Target, oxidized purine nucleoside triphosphate hydrolase from Bacteria candidate phyla: MKQATLGFLIKRDENGKISEILLAMKKRGFGKGRINGTGGKVVSGEKIKDCVIRETQEEIAVTMIQPKKFGLIKFRFKYNENFNQDVHFYMCERWEGEPAESEEMKPRWYKIENIPYQKMWPDDKFWMPLFLRDKKITGKILFGENDLILENSIKSTD

Starting nanobody, numbered sequentially along the chain: QVQLQESGGGLVQAGGSLRLSCAASEHLPDDYAVGWFRQAPGKEREFVAAIEVYDGNTYYADSVKGRFTISRDNAKRTQYLQMSSLKPEDTAVYYCAALIAAGRFGLSFKVLYWGQGTQVTVSS

Co-folded model of the target and the binder:
Amino acid sequence: MKQATLGFLIKRDENGKISEILLAMKKRGFGKGRINGTGGKVVSGEKIKDCVIRETQEEIAVTMIQPKKFGLIKFRFKYNENFNQDVHFYMCERWEGEPAESEEMKPRWYKIENIPYQKMWPDDKFWMPLFLRDKKITGKILFGENDLILENSIKSTD
Amino acid sequence: QVQLQESGGGLVQAGGSLRLSCAASEHLPDDYAVGWFRQAPGKEREFVAAIEVYDGNTYYADSVKGRFTISRDNAKRTQYLQMSSLKPEDTAVYYCAALIAAGRFGLSFKVLYWGQGTQVTVSS
Repeated sequence: MKQATLGFLIKRDENGKISEILLAMKKRGFGKGRINGTGGKVVSGEKIKDCVIRETQEEIAVTMIQPKKFGLIKFRFKYNENFNQDVHFYMCERWEGEPAESEEMKPRWYKIENIPYQKMWPDDKFWMPLFLRDKKITGKILFGENDLILENSIKSTD
Repeated sequence: QVQLQESGGGLVQAGGSLRLSCAASEHLPDDYAVGWFRQAPGKEREFVAAIEVYDGNTYYADSVKGRFTISRDNAKRTQYLQMSSLKPEDTAVYYCAALIAAGRFGLSFKVLYWGQGTQVTVSS
């Protein structure tokens, strides 16, 4: 089973609640114009946490310090099973460097009330709100044709 | 509007080879992929293979992996499906398609344009 990561830098308010999240727009190729976290495919022999650290450095020039896993979602594709993958979700509150635009990604900070779900992938609206309330997430999403979500079992584990 | 024209279908013996071609009427944007679907009688249309226009990444259904190869000549606006080691279960109408991303980590995709289809028949 293919393994992948998504990572999100966050800031908290004075009450310890998540108040801002860093998201980046994909600038070219497949998925151009979509807004997402950092991350990518885990390469052979690489630890999953090291993958999210490496991809975040490559994409937005930031080195995550002690990223924390907050979820695992199994992405399944009814008509494209070779795309099946498990995605490990990480957050990070401390980092070295400043988020910077790369050839591939354009980062921007968003207040949680201003997250542009309509420019993100369709599943994000099902798990992002749980994460923003500091919940751990798990589940499966089964995709059909043309963005159709056929099954969605995303839920909080805590 | 993009038009897609398939060619190269036909009748072939099991174990044989065919090469399908699909030409687009205009250059496709860099956020597209192009690919092939097939539909056997009485079955749902299924994904076969795709190639990203910009990065050239390729994707294959498990049933054809290792036997089929997709490639693209961007200058000619043409993609090719080289089919080898054909089996009777590969018999179908093969459709060229232009696709955009619908999922974050692979081609979960939306089909924007379909070709007319070309028949491939594999006899035992």

All structures and effects described here were computed, not measured.

## Round 1: position 103

The binder's CDR3 received G to S at position 103, where glycine had grazed target W121 and D147. The edit was predicted to be tolerated, without benefit, and the baseline stayed. Serine only brushed W121, apparently adding little.

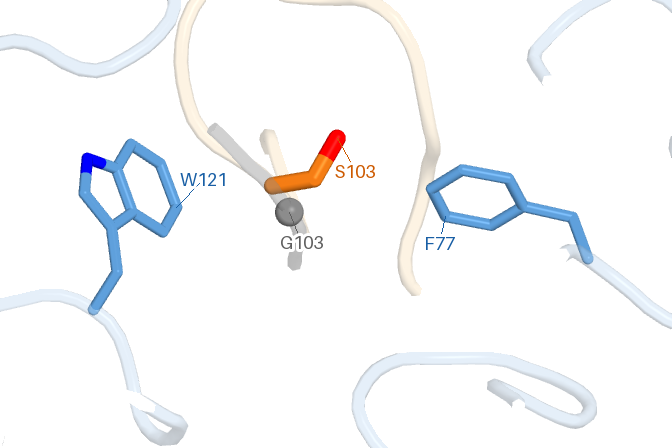
G to S at position 103, with the old residue gray, the new one orange, and target F77 and W121 blue. Dashes in these pictures mark polar contacts in a single prediction; the discussion ignores those that don't recur across predictions.

## Round 2: positions 102 and 107

A to K at position 102 came with L to Y at position 107. Alanine had touched target D147, and leucine target F30 and F83. Predicted binding was essentially unchanged, and neither edit was kept. Lysine met D147 without forming a salt bridge. Tyrosine lay against target F77 and F143 and hydrogen-bonded to D123, perhaps an even trade of contacts.

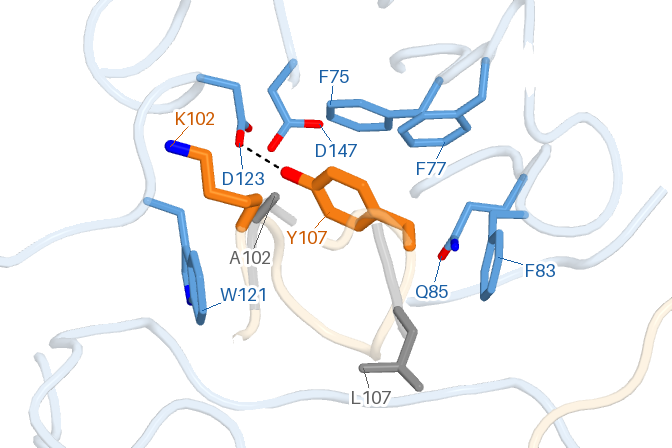
A to K at position 102 and L to Y at position 107 near target F77, D123 and D147, with the old binder overlaid on the new pose.

## Round 3: positions 104 and 105

This round combined R to K at position 104 with F to G at position 105. Arginine had formed salt bridges with target D123 and D124, hydrogen-bonded to N36 and touched L6 and W121. Phenylalanine had rested on target L6, Q85 and V87. The variant was predicted to bind worse and could not be placed reliably. Losing arginine's branched hydrogen-bonding group, the aromatic ring, or both may have been responsible.

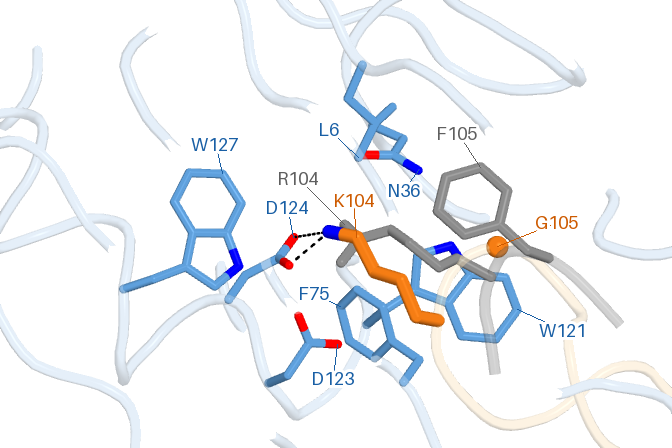
R to K at position 104 and F to G at position 105, with target L6, N36, D123 and D124.

## Round 4: positions 101 and 106

A to M at position 101 accompanied G to F at position 106. Alanine had contacted target F30 and W121, while glycine had skimmed target F83 and Q85. Together the edits were expected to hurt. No dependable pose emerged, so crowding by the larger side chains remained a guess.

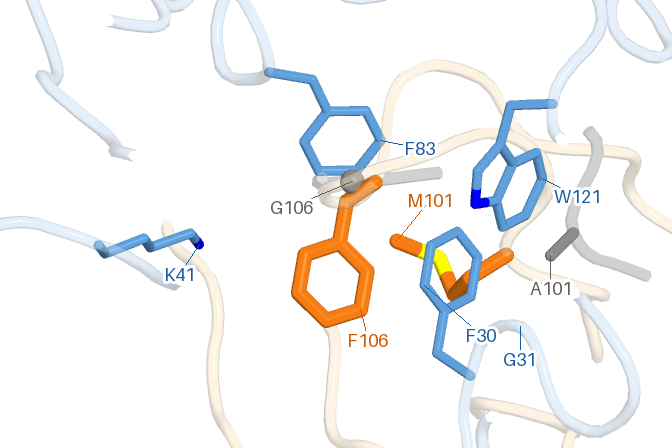
A to M at position 101 and G to F at position 106, with target F30, F83 and W121.

## Round 5: positions 105 and 107

The edits were F to D at position 105, which had touched target L6, Q85 and V87, and L to F at position 107, which had touched target F30 and F83. A weaker binder was expected, and its placement was uncertain. Burying a charge among largely nonpolar residues was a plausible cost, though neither edit was tested alone.

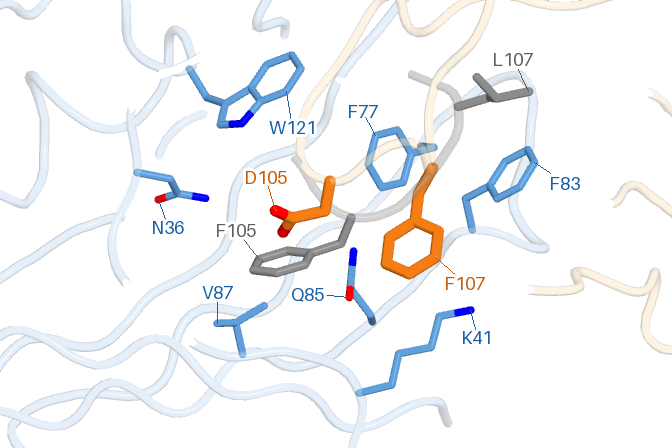
F to D at position 105 and L to F at position 107, with target F83, Q85 and V87.

## Round 6: position 30

In CDR1, D to H at position 30 replaced the salt-bridge partner of target K32. The variant was predicted to bind far worse. Its contacts could not be trusted, but mostly neutral histidine probably failed to replace the attraction to lysine.

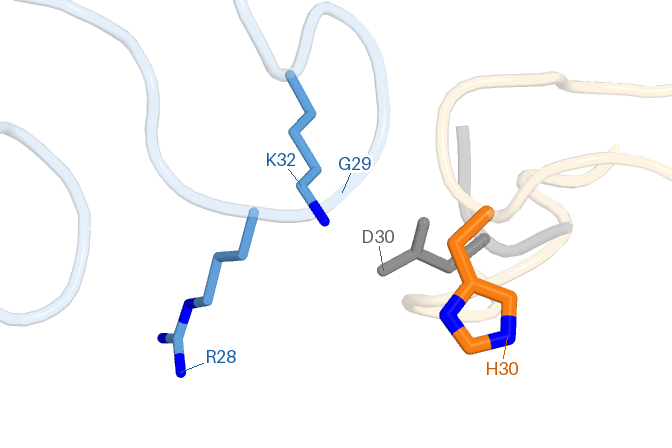
D to H at position 30, with target R28, G29 and K32.

## Round 7: position 59

Y to I at position 59 changed a CDR2 residue resting on target F83. This was expected to help and became the baseline. Isoleucine kept that contact, while binder D62 left the like-charged target E81 and gained a backbone hydrogen bond with target N82. The benefit may have come from this nearby adjustment.

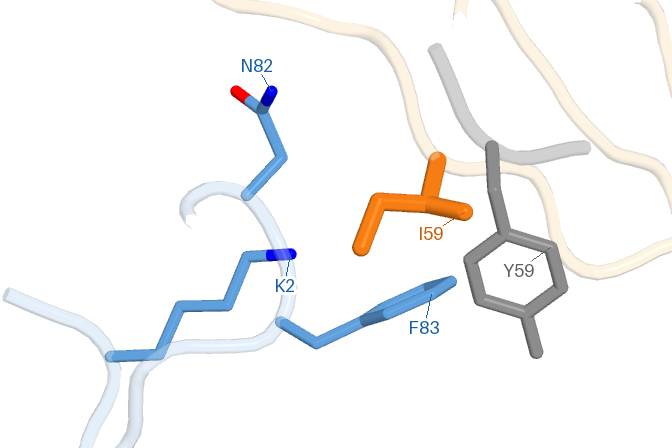
Y to I at position 59, with target N82 and F83.

## Round 8: positions 103 and 107

G to S at position 103 returned alongside L to G at position 107. In the new baseline, glycine had grazed target W121, and leucine had lain against target F75, F77 and Q85. The pair was predicted to be advantageous and was carried forward. Binder S103 now met target F77 and F143, and binder G107 made a backbone hydrogen bond to target N80. Since serine alone had earlier made no difference, removing leucine may have let the loop resettle.

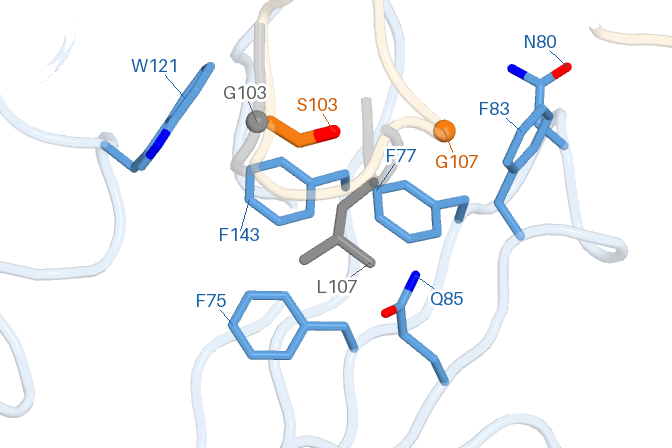
G to S at position 103 and L to G at position 107, with target F77, N80 and F143.

## Round 9: positions 99 and 101

L to I at position 99 was paired with A to P at position 101. Leucine had scarcely reached target F30, while alanine had touched both F30 and W121. The design was predicted to bind better, and both edits entered the baseline. Isoleucine settled against F30, and proline added target G31 to alanine's contacts. Closer packing or a stiffer loop could explain the joint gain.

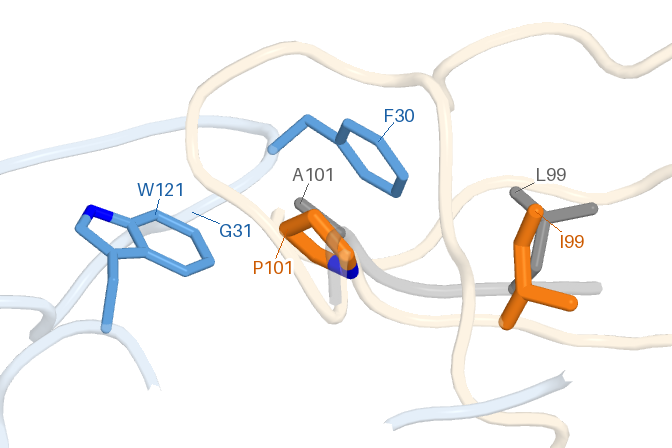
L to I at position 99 and A to P at position 101, with target F30, G31 and W121.

## Round 10: positions 101 and 104

P to G at position 101 came with R to G at position 104. Proline had covered target F30, G31 and W121, and arginine had paired with target D123 and D124. A much weaker binder was expected, with no reliable pose. The glycines likely stripped away contacts and loosened CDR3.

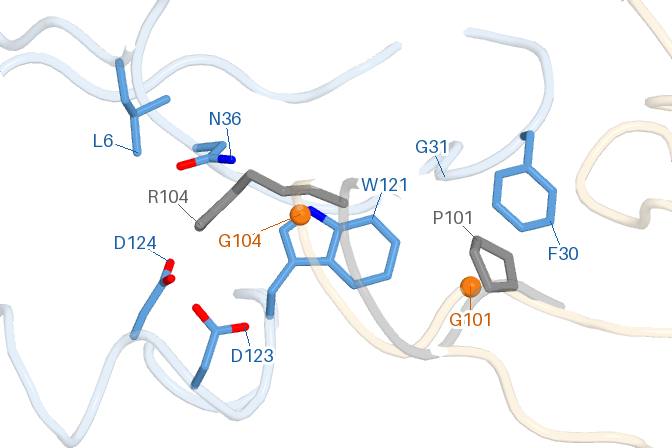
P to G at position 101 and R to G at position 104, with target F30, W121, D123 and D124.

## Round 11: positions 31 and 104

D to F at position 31, beside target K32, joined R to V at position 104, the partner of target N36, D123 and D124. The combination was predicted to be very damaging. Phenylalanine still touched K32, but valine met only target F75 and W121, and binder F109 lost its backbone hydrogen bond to target N146. Arginine's missing polar bonds seemed the likeliest cause, though the edits were not separated.

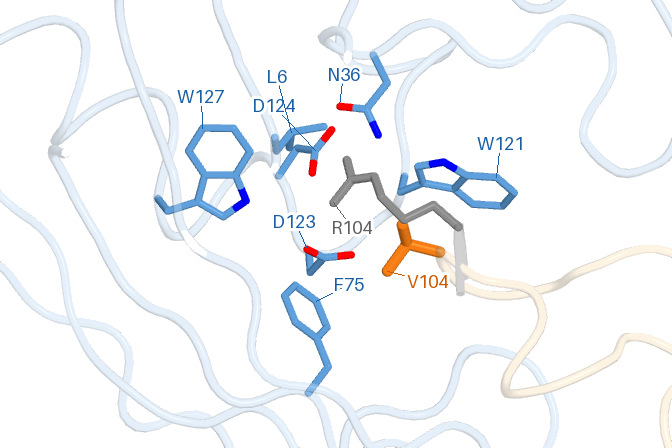
R to V at position 104, with target F75, W121, D123 and D124.

## Round 12: positions 52 and 109

E to F at position 52 and F to T at position 109 altered two neighbors of target F30. Binder F109 had also shared a backbone hydrogen bond with target N146. The edits were expected to hurt greatly. Without a trustworthy pose, the contacts could not explain why.

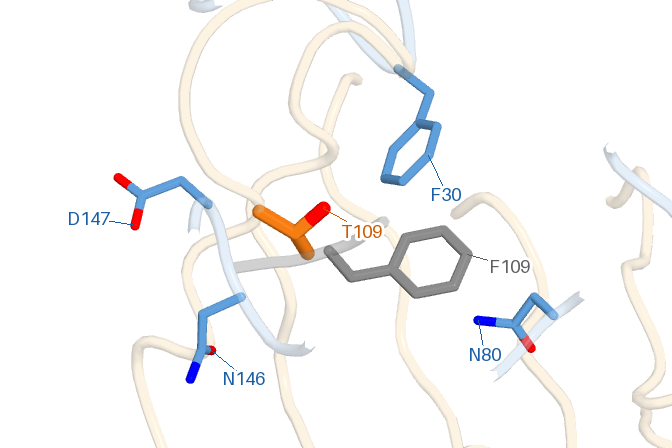
F to T at position 109, overlaid on the earlier design's pose, with target F30 and N146.

## Round 13: position 30

D to L at position 30 put a nonpolar side chain where aspartate had paired with target K32. Binding was predicted to worsen. Leucine merely brushed target G29 and F30, again suggesting that the salt bridge mattered.

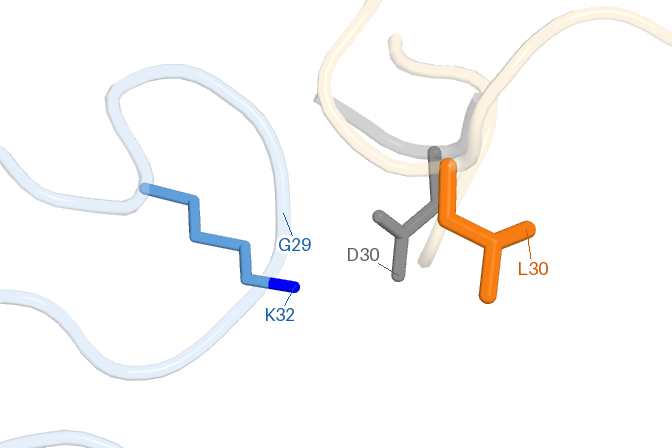
D to L at position 30, with target G29 and K32.

## Round 14: positions 31 and 105

D to P at position 31 accompanied F to L at position 105. Aspartate had touched target K32, and phenylalanine target F75, F77, Q85 and V87. The result was expected to be a far weaker binder. Leucine kept those partners, but proline had no stable contact. Binder A33 and E52 left target F30, and binder Y54 lost its hydrogen bond to target R28. Proline may have distorted CDR1 and its surroundings, although a cost from leucine could not be excluded.

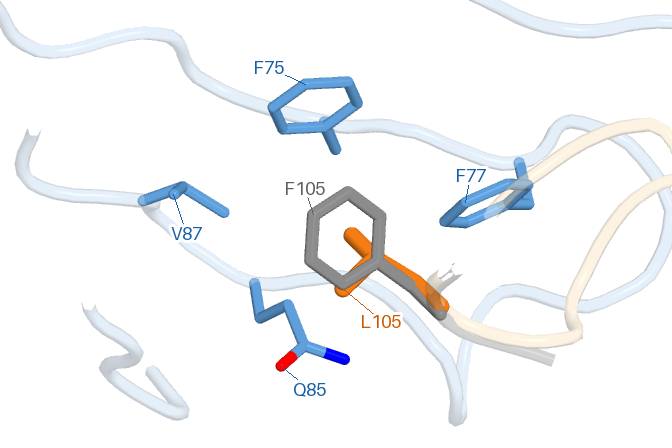
F to L at position 105, with target F75, F77, Q85 and V87.

## Round 15: position 99

I to N at position 99 replaced a side chain lying against target F30. This was predicted to be highly damaging. Asparagine made no lasting contact, and binder A33 and P101 lost target F30 and G31, respectively. A polar amide probably suited this hydrophobic cluster poorly.

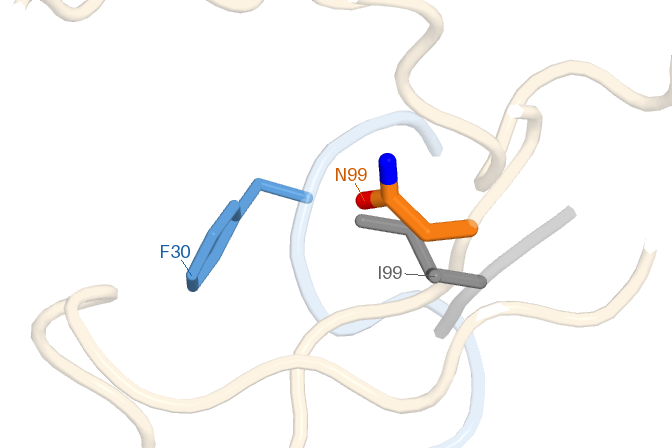
I to N at position 99, with target F30.

## Round 16: position 104

R to T at position 104 changed only the residue bonded to target N36, D123 and D124. The variant was predicted to bind far worse. Threonine touched just target W121, presumably lacking the reach and charge to engage the aspartates.

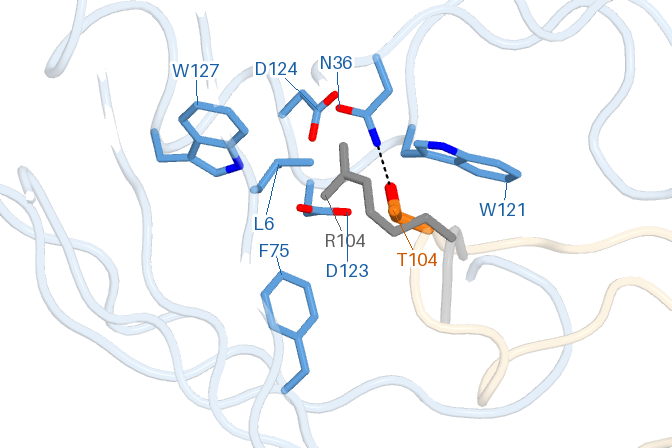
R to T at position 104, with target N36, W121, D123 and D124.

## What the predictions favored

The best design was the baseline from round 9, carrying I59, I99, P101, S103 and G107, and it was predicted to bind far better than the start.

Its sequence: QVQLQESGGGLVQAGGSLRLSCAASEHLPDDYAVGWFRQAPGKEREFVAAIEVYDGNTIYADSVKGRFTISRDNAKRTQYLQMSSLKPEDTAVYYCAAIIPASRFGGSFKVLYWGQGTQVTVSS

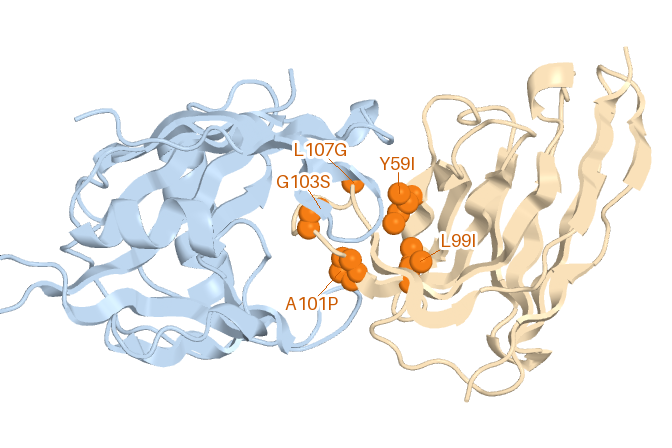
The final complex, with the target pale blue, the binder pale orange and side chains differing from the start as orange spheres.

The predictions most clearly favored three binder residues: arginine at 104 for target N36, D123 and D124, aspartate at 30 for target K32, and hydrophobic isoleucine at 99 for target F30. They also preferred isoleucine to tyrosine at 59, against target F83.

Paired edits gave less direct support for proline at 101, small residues at 103 and 107, and a bulky nonpolar side chain at 105 facing target F75, F77 and V87. Binder S108, F109 and V111 completed this region with modelled hydrogen bonds to target N146.

The predictions argued against removing the binder's charge at 30 or 104, or making 99 polar. More tentatively, they disfavored proline at 31, enlarging 101 and 106 together, and replacing E52 and F109 together.